Scientist: The target is a bacterial cysteine-rich CPCC domain-containing protein.

Target sequence: MMKKGEYLCPCCMNYSLSTEREYEVCSICGWEDDPVQFDDPDFYGGANQMSLNDARKCFEKYTNINCKKIKA

Starting binder: LRELRRILAGAPNLSPGELREAARLLRREKVRELRRRGIELLEVRPEETGSGLTYFQHTYRKRGREQAVYYRLKDVSEPDAVPKIIRLIARRQ

Co-folded model of the target and the binder:
């Protein structure tokens, strides 16, 4: 894994974030780092159109590196 | 700011009335500075996830679009939370 920042994206587990829990959008998978969705990985509200757990499954299942635009 | 910190010192056992007052103060502490930056802070509302996690939804209008950010009770309880949230809203696309 190539390290690009100091913080892991909780969706794709790449070091793509320069901040933690501050709504930074991961450049690899498209996850917006929402602190509420981080603490409640099954929460469907928040900044993203799916829960963190669903986004993790989406990234794992597809070979695309961008989860943005996935609708709940 | 002193009153907001006093209310939040009762976390995590805040009443619905205390949560609404905290939300009112959270908005009050930011509305003027955000307006100076061209951002209209429309509402701060306490909410709860299905699993019981309390958060504060900040709804604002920026460049003609309504957007929201979501902060945990522990996030807004940090001593530098108000200026940090202002900077984030100003920075966010």
């Amino acid at each position: 894994m190539m390290k690009k920042g100091e913080y892991l994206c909780p969706c794709c587990m790449n070091y793509s974030l320069s901040t933690e829990r501050e709504y930074e959008v991961c450049s690899i998978c498209g996850w917006e780092d929402d602190p509420v969705q981080f603490d409640d990985p099954d929460f469907y509200g928040g900044a993203n159109q799916m829960s963190l757990n669903d986004a993790r499954k989406c990234f794992e299942k597809y070979t695309n590196i961008n989860c943005k635009k996935i609708k709940a | 700011l002193r009153e907001l910190r006093r209310i939040l010192a009762g976390a995590p056992n805040l009443s619905p009335g205390e949560l609404r007052e905290a939300a009112r103060l959270l908005r009050r502490e930011k509305v003027r500075e955000l307006r100076r930056r061209g951002i209209e802070l429309l509402e701060v509302r306490p909410e709860e996830t299905g699993s019981g996690l309390t958060y504060f939804q900040h709804t604002y209008r920026k460049r003609g679009r309504e957007q929201a950010v979501y902060y945990r009770l522990k996030d807004v309880s940090e001593p530098d939370a108000v200026p940090k949230i202002i900077r984030l809203i100003a920075r966010r696309q």

All structures and binding effects here are predictions rather than measurements, so they may be mistaken.

What does S51Y do to the binder?

Colleague: The modelled interface deteriorates. S51, in a binder loop, hydrogen-bonds to the target's D40, and with tyrosine there the binder has no reliable placement. The bulky ring probably cannot put its hydroxyl where serine's sits.

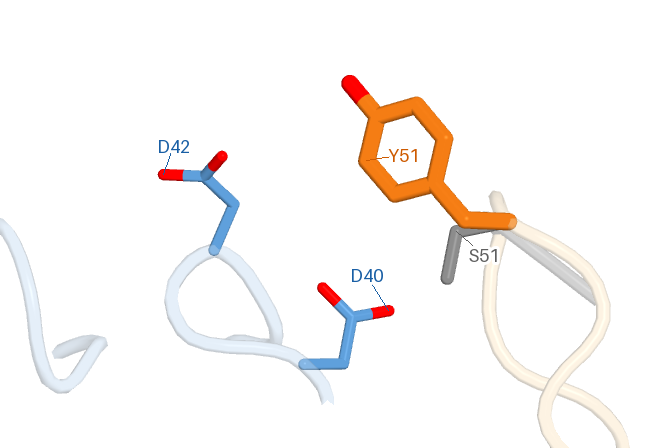
S51Y near target D40 and D42, with the old side chain gray, the new one orange and target residues blue. Here and below, any dashes link polar atoms that lie close in one sampled model; a bond that most other predictions lack is treated as absent in the text.

Scientist: What about D75T, in the binder's third helix?

Colleague: It makes the modelled interface much worse. The aspartate only grazes the target's P35, yet the threonine design has no dependable pose. So light a contact does not explain the loss.

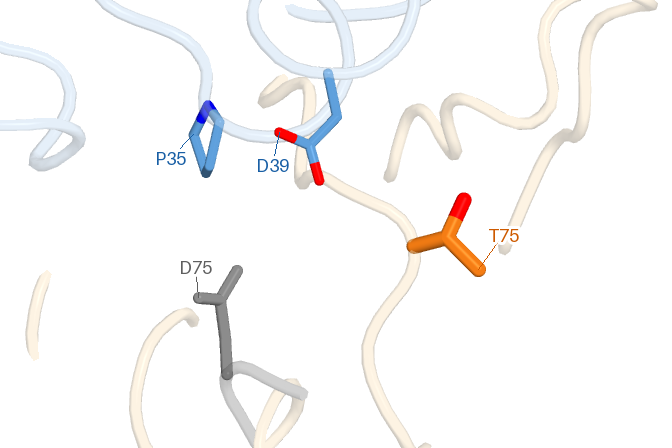
D75T laid onto the earlier design's pose, with target P35 and D39.

Scientist: And K74E, next door?

Colleague: The modelled interface is about the same. The lysine hardly reaches the target's D39. Glutamate puts a like charge near that residue, apparently at little cost, and the baseline keeps K74.

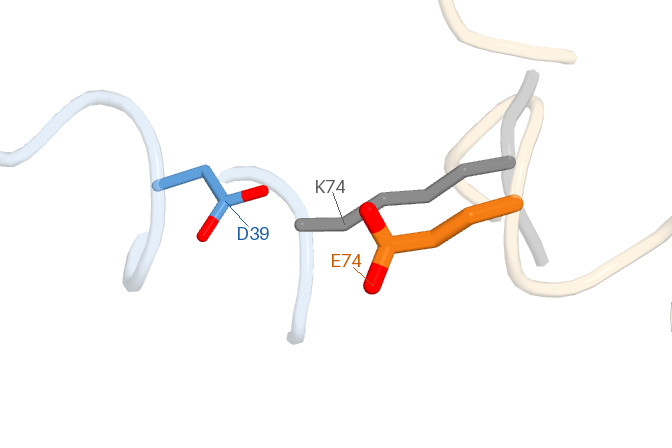
K74E beside target D39.

Scientist: How does K84R fare in the fourth helix?

Colleague: There is little change in the modelled interface, so K84 stays. Lysine rests against the target's E22 and forms a salt bridge with it. Arginine retains the bridge, which suggests that either positive side chain can serve.

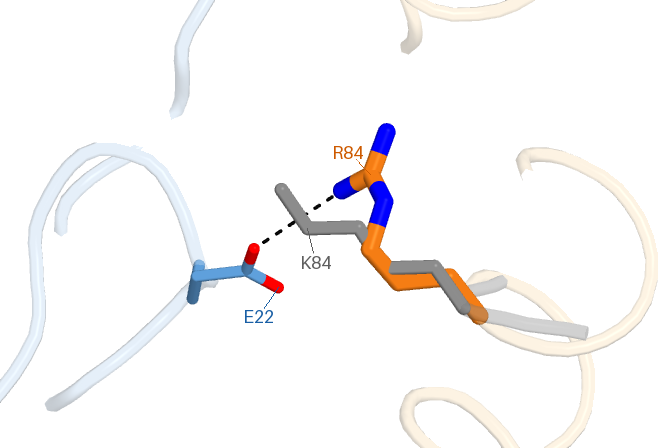
K84R beside target E22.

Scientist: What happens with R92E, in the loop at the binder's end?

Colleague: The modelled interface deteriorates sharply. Arginine lies against the target's Y23 and pairs with its E32, whereas the glutamate design cannot be placed with confidence. Reversing the charge probably turns attraction into repulsion.

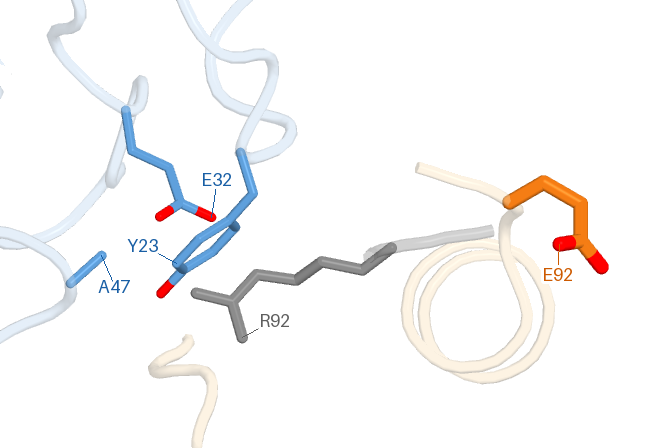
R92E laid onto the earlier design's pose, with target Y23, E32 and A47.

Scientist: Back in the third helix, what does D75Y give?

Colleague: A large deterioration of the modelled interface. Aspartate's faint touch on the target's P35 gives way to an uncertain pose. Small threonine and large tyrosine both fare badly, so bulk alone is an unlikely cause.

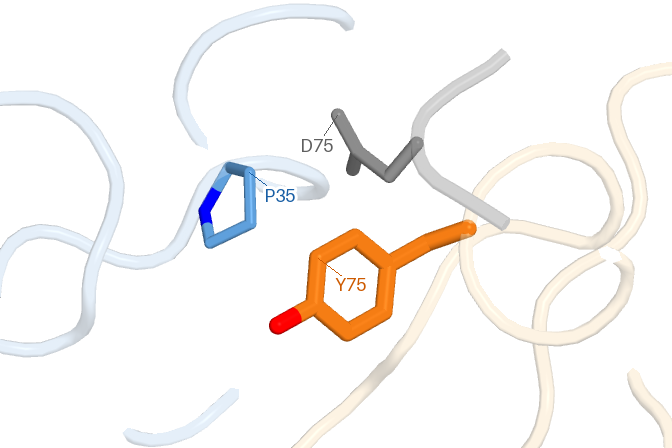
D75Y beside target P35.

Scientist: And Y55M, on the binder's second strand?

Colleague: That replacement worsens the modelled interface. Tyrosine sits against the target's V36 and F43, and with methionine no clear arrangement emerges. A flat, rigid ring may cover this hydrophobic patch better than a flexible chain.

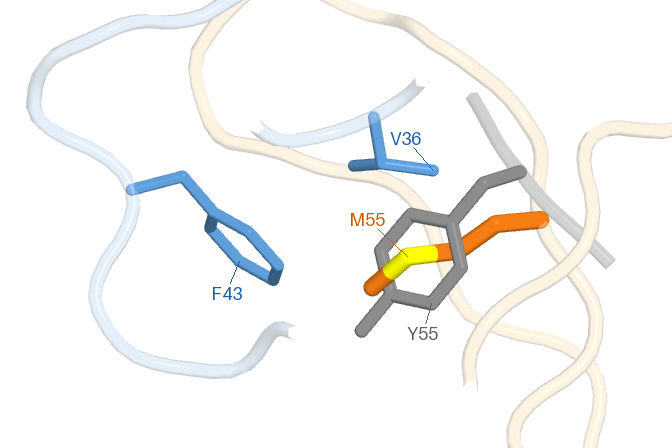
Y55M with target V36 and F43.

Scientist: What does L88V do in the fourth helix?

Colleague: The modelled interface improves greatly, and this design becomes the baseline. Leucine contacts the target's Y23, while valine contacts both Y23 and E22. Elsewhere, the binder's Y71 and D75 settle against the target's P35, and the binder's R91 hydrogen-bonds to the backbone of target E22. The shorter hydrophobic side chain may let the surfaces draw closer together.

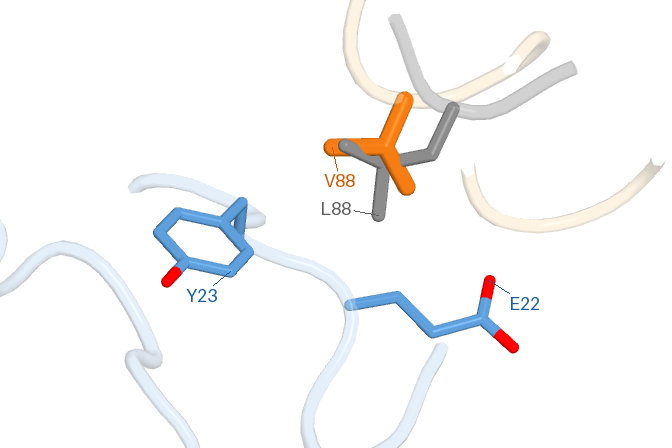
L88V with target E22 and Y23.

Scientist: With V88 in place, how does R92F compare?

Colleague: The modelled interface is far poorer. Arginine's contact with target Y23 and salt bridge to target E32 give way to an unreliable pose. Phenylalanine could in principle lie against a tyrosine but, like glutamate, lacks the positive charge that this position seems to need.

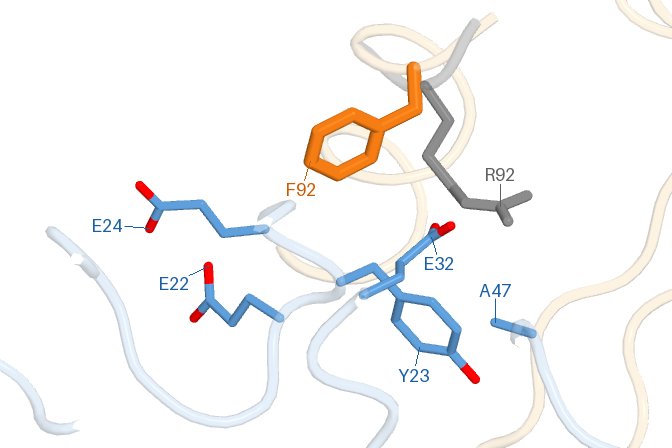
R92F with target E22, Y23, E24, E32 and A47.

Scientist: What about V82I, in the binder's fourth helix?

Colleague: It leaves the modelled interface essentially unchanged. Neither side chain makes lasting contact with the target, and the baseline keeps valine.

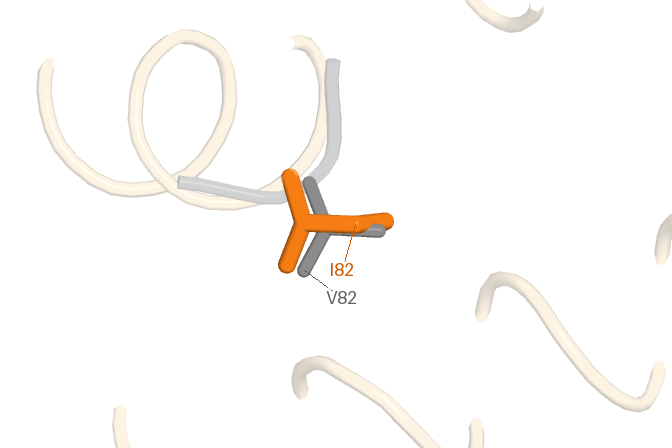
V82I, with no target residue close enough to draw.

Scientist: And V88K?

Colleague: Here the modelled interface deteriorates severely, so V88 stays. Valine fits against the target's E22 and Y23, but the lysine design finds no convincing placement. Although acidic target residues are nearby, a long, charged chain probably suits this spot poorly, consistent with valine outdoing leucine.

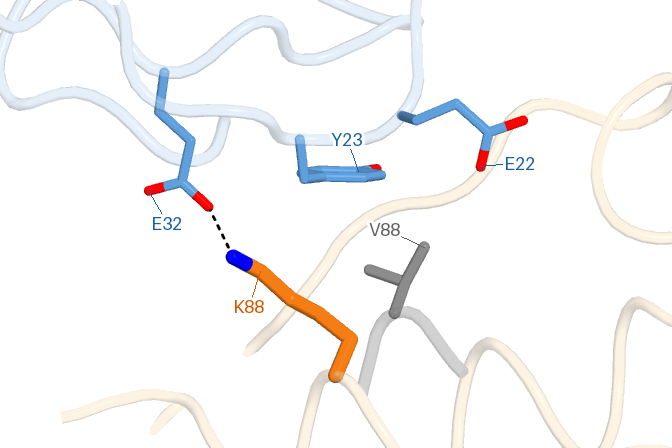
V88K with target E22, Y23 and E32.

Scientist: What comes of Y70N, on the binder's third strand?

Colleague: The modelled interface improves, and N70 joins V88 in the baseline. Both tyrosine and asparagine touch the target's V36 and use their backbone to hydrogen-bond to its Y23. Asparagine gives up the ring's contact with target G46 and gains a hydrogen bond to the backbone of target G45. Glycines leave their backbone accessible, which plausibly suits a small amide.

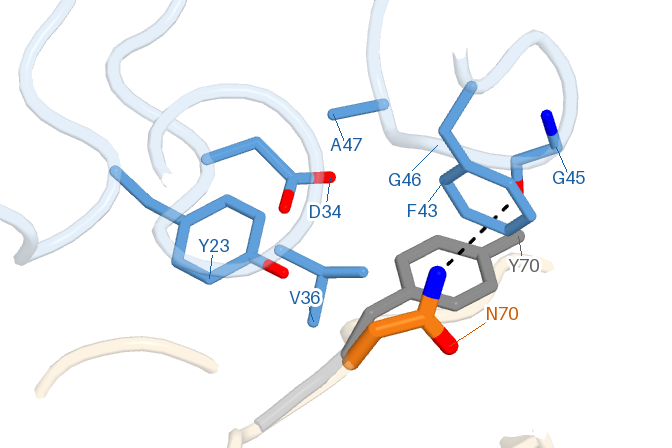
Y70N with target residues including Y23, V36, G45 and G46.

Scientist: On that baseline, what does D75M do?

Colleague: It sets the modelled interface back a long way. Aspartate now rests on the target's P35, while methionine leaves the pose in doubt. Threonine, tyrosine and methionine all remove a carboxylate, which might support the binder's local shape or charge balance, but the contacts do not establish why it matters.

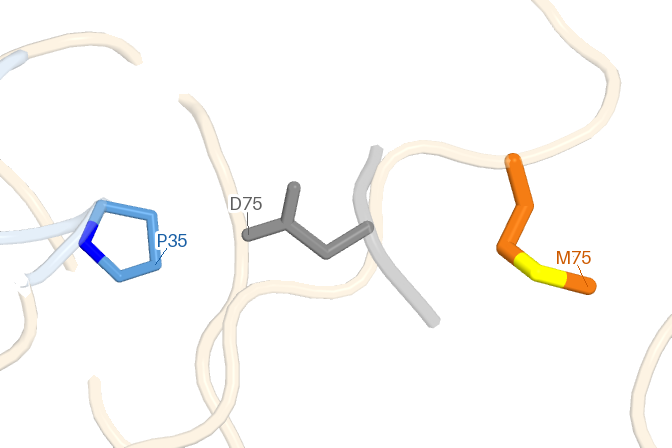
D75M laid onto the earlier design's pose, with target P35.

Scientist: How about R72L, on the third strand?

Colleague: The modelled interface holds roughly level, and the baseline retains R72. Leucine still touches the target's V36 and D39, but loses arginine's salt bridge to D39 and contact with target P35. The binder's T49, L53 and D75 also lose some packing. Meanwhile, the target's R21 forms a salt bridge with binder D75 and lies near the like charge of binder K74. The new bridge may offset the losses.

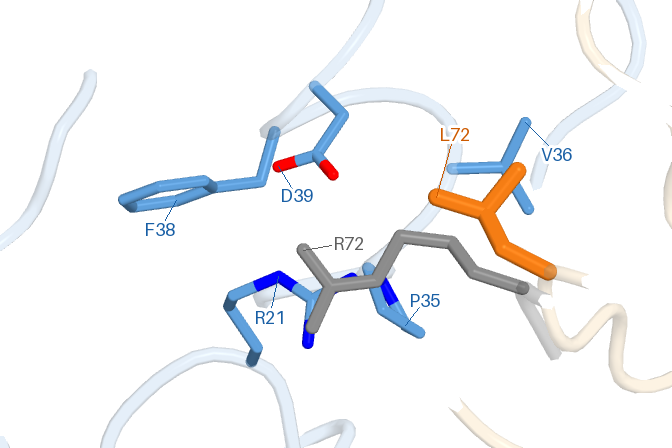
R72L with target R21, P35, V36, F38 and D39.

Scientist: What is the effect of T49M, on the first strand?

Colleague: The modelled interface deteriorates. Threonine hydrogen-bonds to the target's D40 and nestles against both D40 and F43. Methionine touches the target's V36, D39 and D40 but has no hydroxyl for that bond. The backbone of binder G50 gains a hydrogen bond to D40, yet binder S51 loses its own, and binder L53 comes away from V36 and D39. The longer chain seems to displace its neighbours.

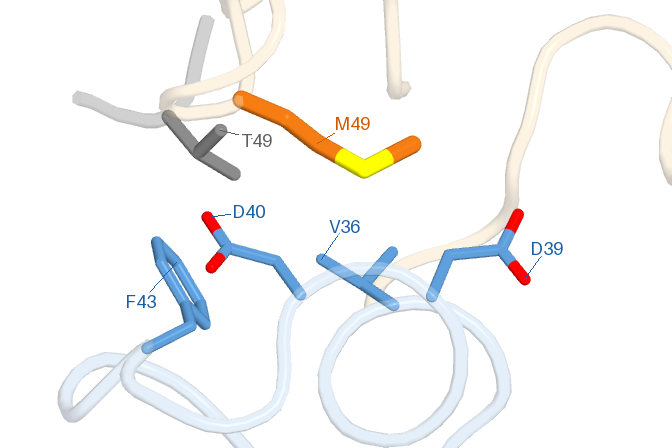
T49M with target V36, D39, D40 and F43.

Scientist: And R27H, in the binder's second helix?

Colleague: No real difference appears in the modelled interface. Neither arginine nor histidine consistently meets the target, and the replacement is not carried forward.

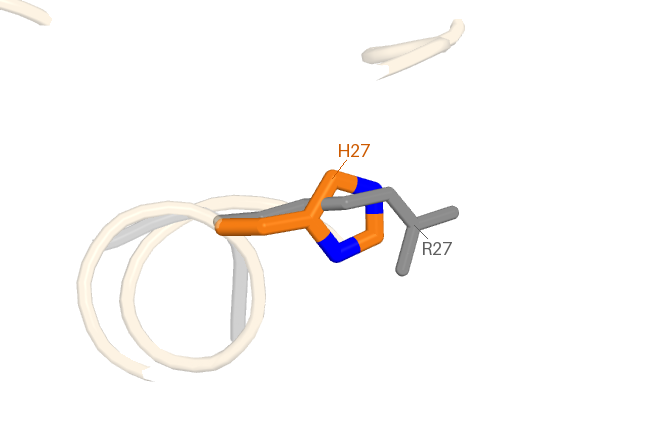
R27H, with no target residue near enough to show.

Scientist: What does Y71Q do on the third strand?

Colleague: It gives a poorer modelled interface. Tyrosine spans the target's Y23 and P35, while glutamine holds on to neither. Binder L53 also loses contact with target V36, and binder D75 with P35. The binder's R91 gains a salt bridge to target E22 but loses a hydrogen bond to the Y23 backbone. The ring probably helps seat the surrounding residues.

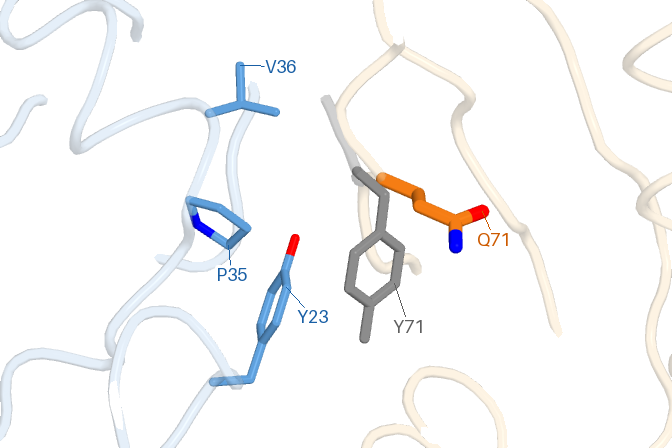
Y71Q with target Y23, P35 and V36.

Scientist: How does E18Q fare, in the second helix?

Colleague: The modelled interface stays much as it is. This binder position has no stable contact with the target, charged or neutral, and the baseline keeps glutamate.

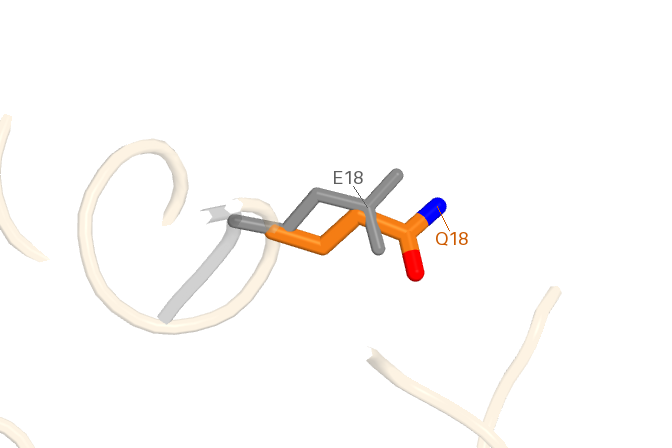
E18Q, with no target residue within drawing range.

Scientist: And Y71R?

Colleague: With arginine, the modelled interface deteriorates. It merely brushes the target's R21, Y23 and P35, where tyrosine lies against the latter two. Hydrogen bonds to the target backbone also disappear, from binder N70 to G45 and from binder R91 to Y23. As with glutamine, a flexible polar chain seems a poor substitute for the ring.

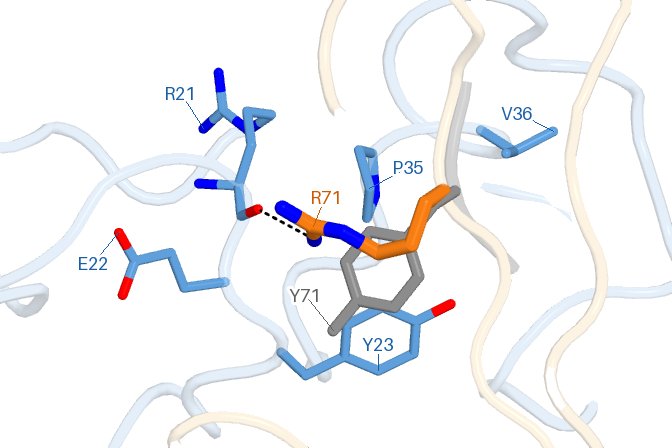
Y71R with target R21, E22, Y23, P35 and V36.

Scientist: Which design comes out best overall?

Colleague: The one carrying L88V and Y70N. Its interface is confidently modelled and far better than that of the starting binder.

Final binder: LRELRRILAGAPNLSPGELREAARLLRREKVRELRRRGIELLEVRPEETGSGLTYFQHTYRKRGREQAVNYRLKDVSEPDAVPKIIRVIARRQ

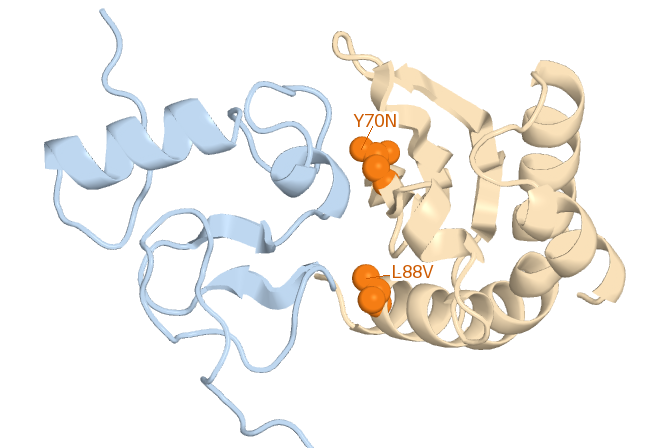
The final complex, with the target pale blue, the binder pale orange and the side chains changed by L88V and Y70N as orange spheres.

Scientist: So what does this target want from a binder?

Colleague: The predictions favor close packing around the target's Y23, supplied by the binder's V69, an aromatic ring at 71 and a compact hydrophobic residue at 88. At binder position 70 they prefer a small amide that reaches the backbone of target G45, while binder R91 bonds to the backbone of target E22 and Y23. The target's V36 and F43 patch suits the binder's hydrophobic L53 and aromatic Y55.

The target's acidic residues take specific partners: small hydroxyl side chains at binder 49 and 51 for D40, lysine or arginine at 84 for E22, and arginine at 92 for E32. Binder R72 pairs with target D39, though leucine does about as well.

The predictions argue against bulk at binder 49 or 51, lysine at 88, losing the rings at 55 or 71, and removing the positive charge at 92. They also favor keeping the binder's D75, however modest its contact looks.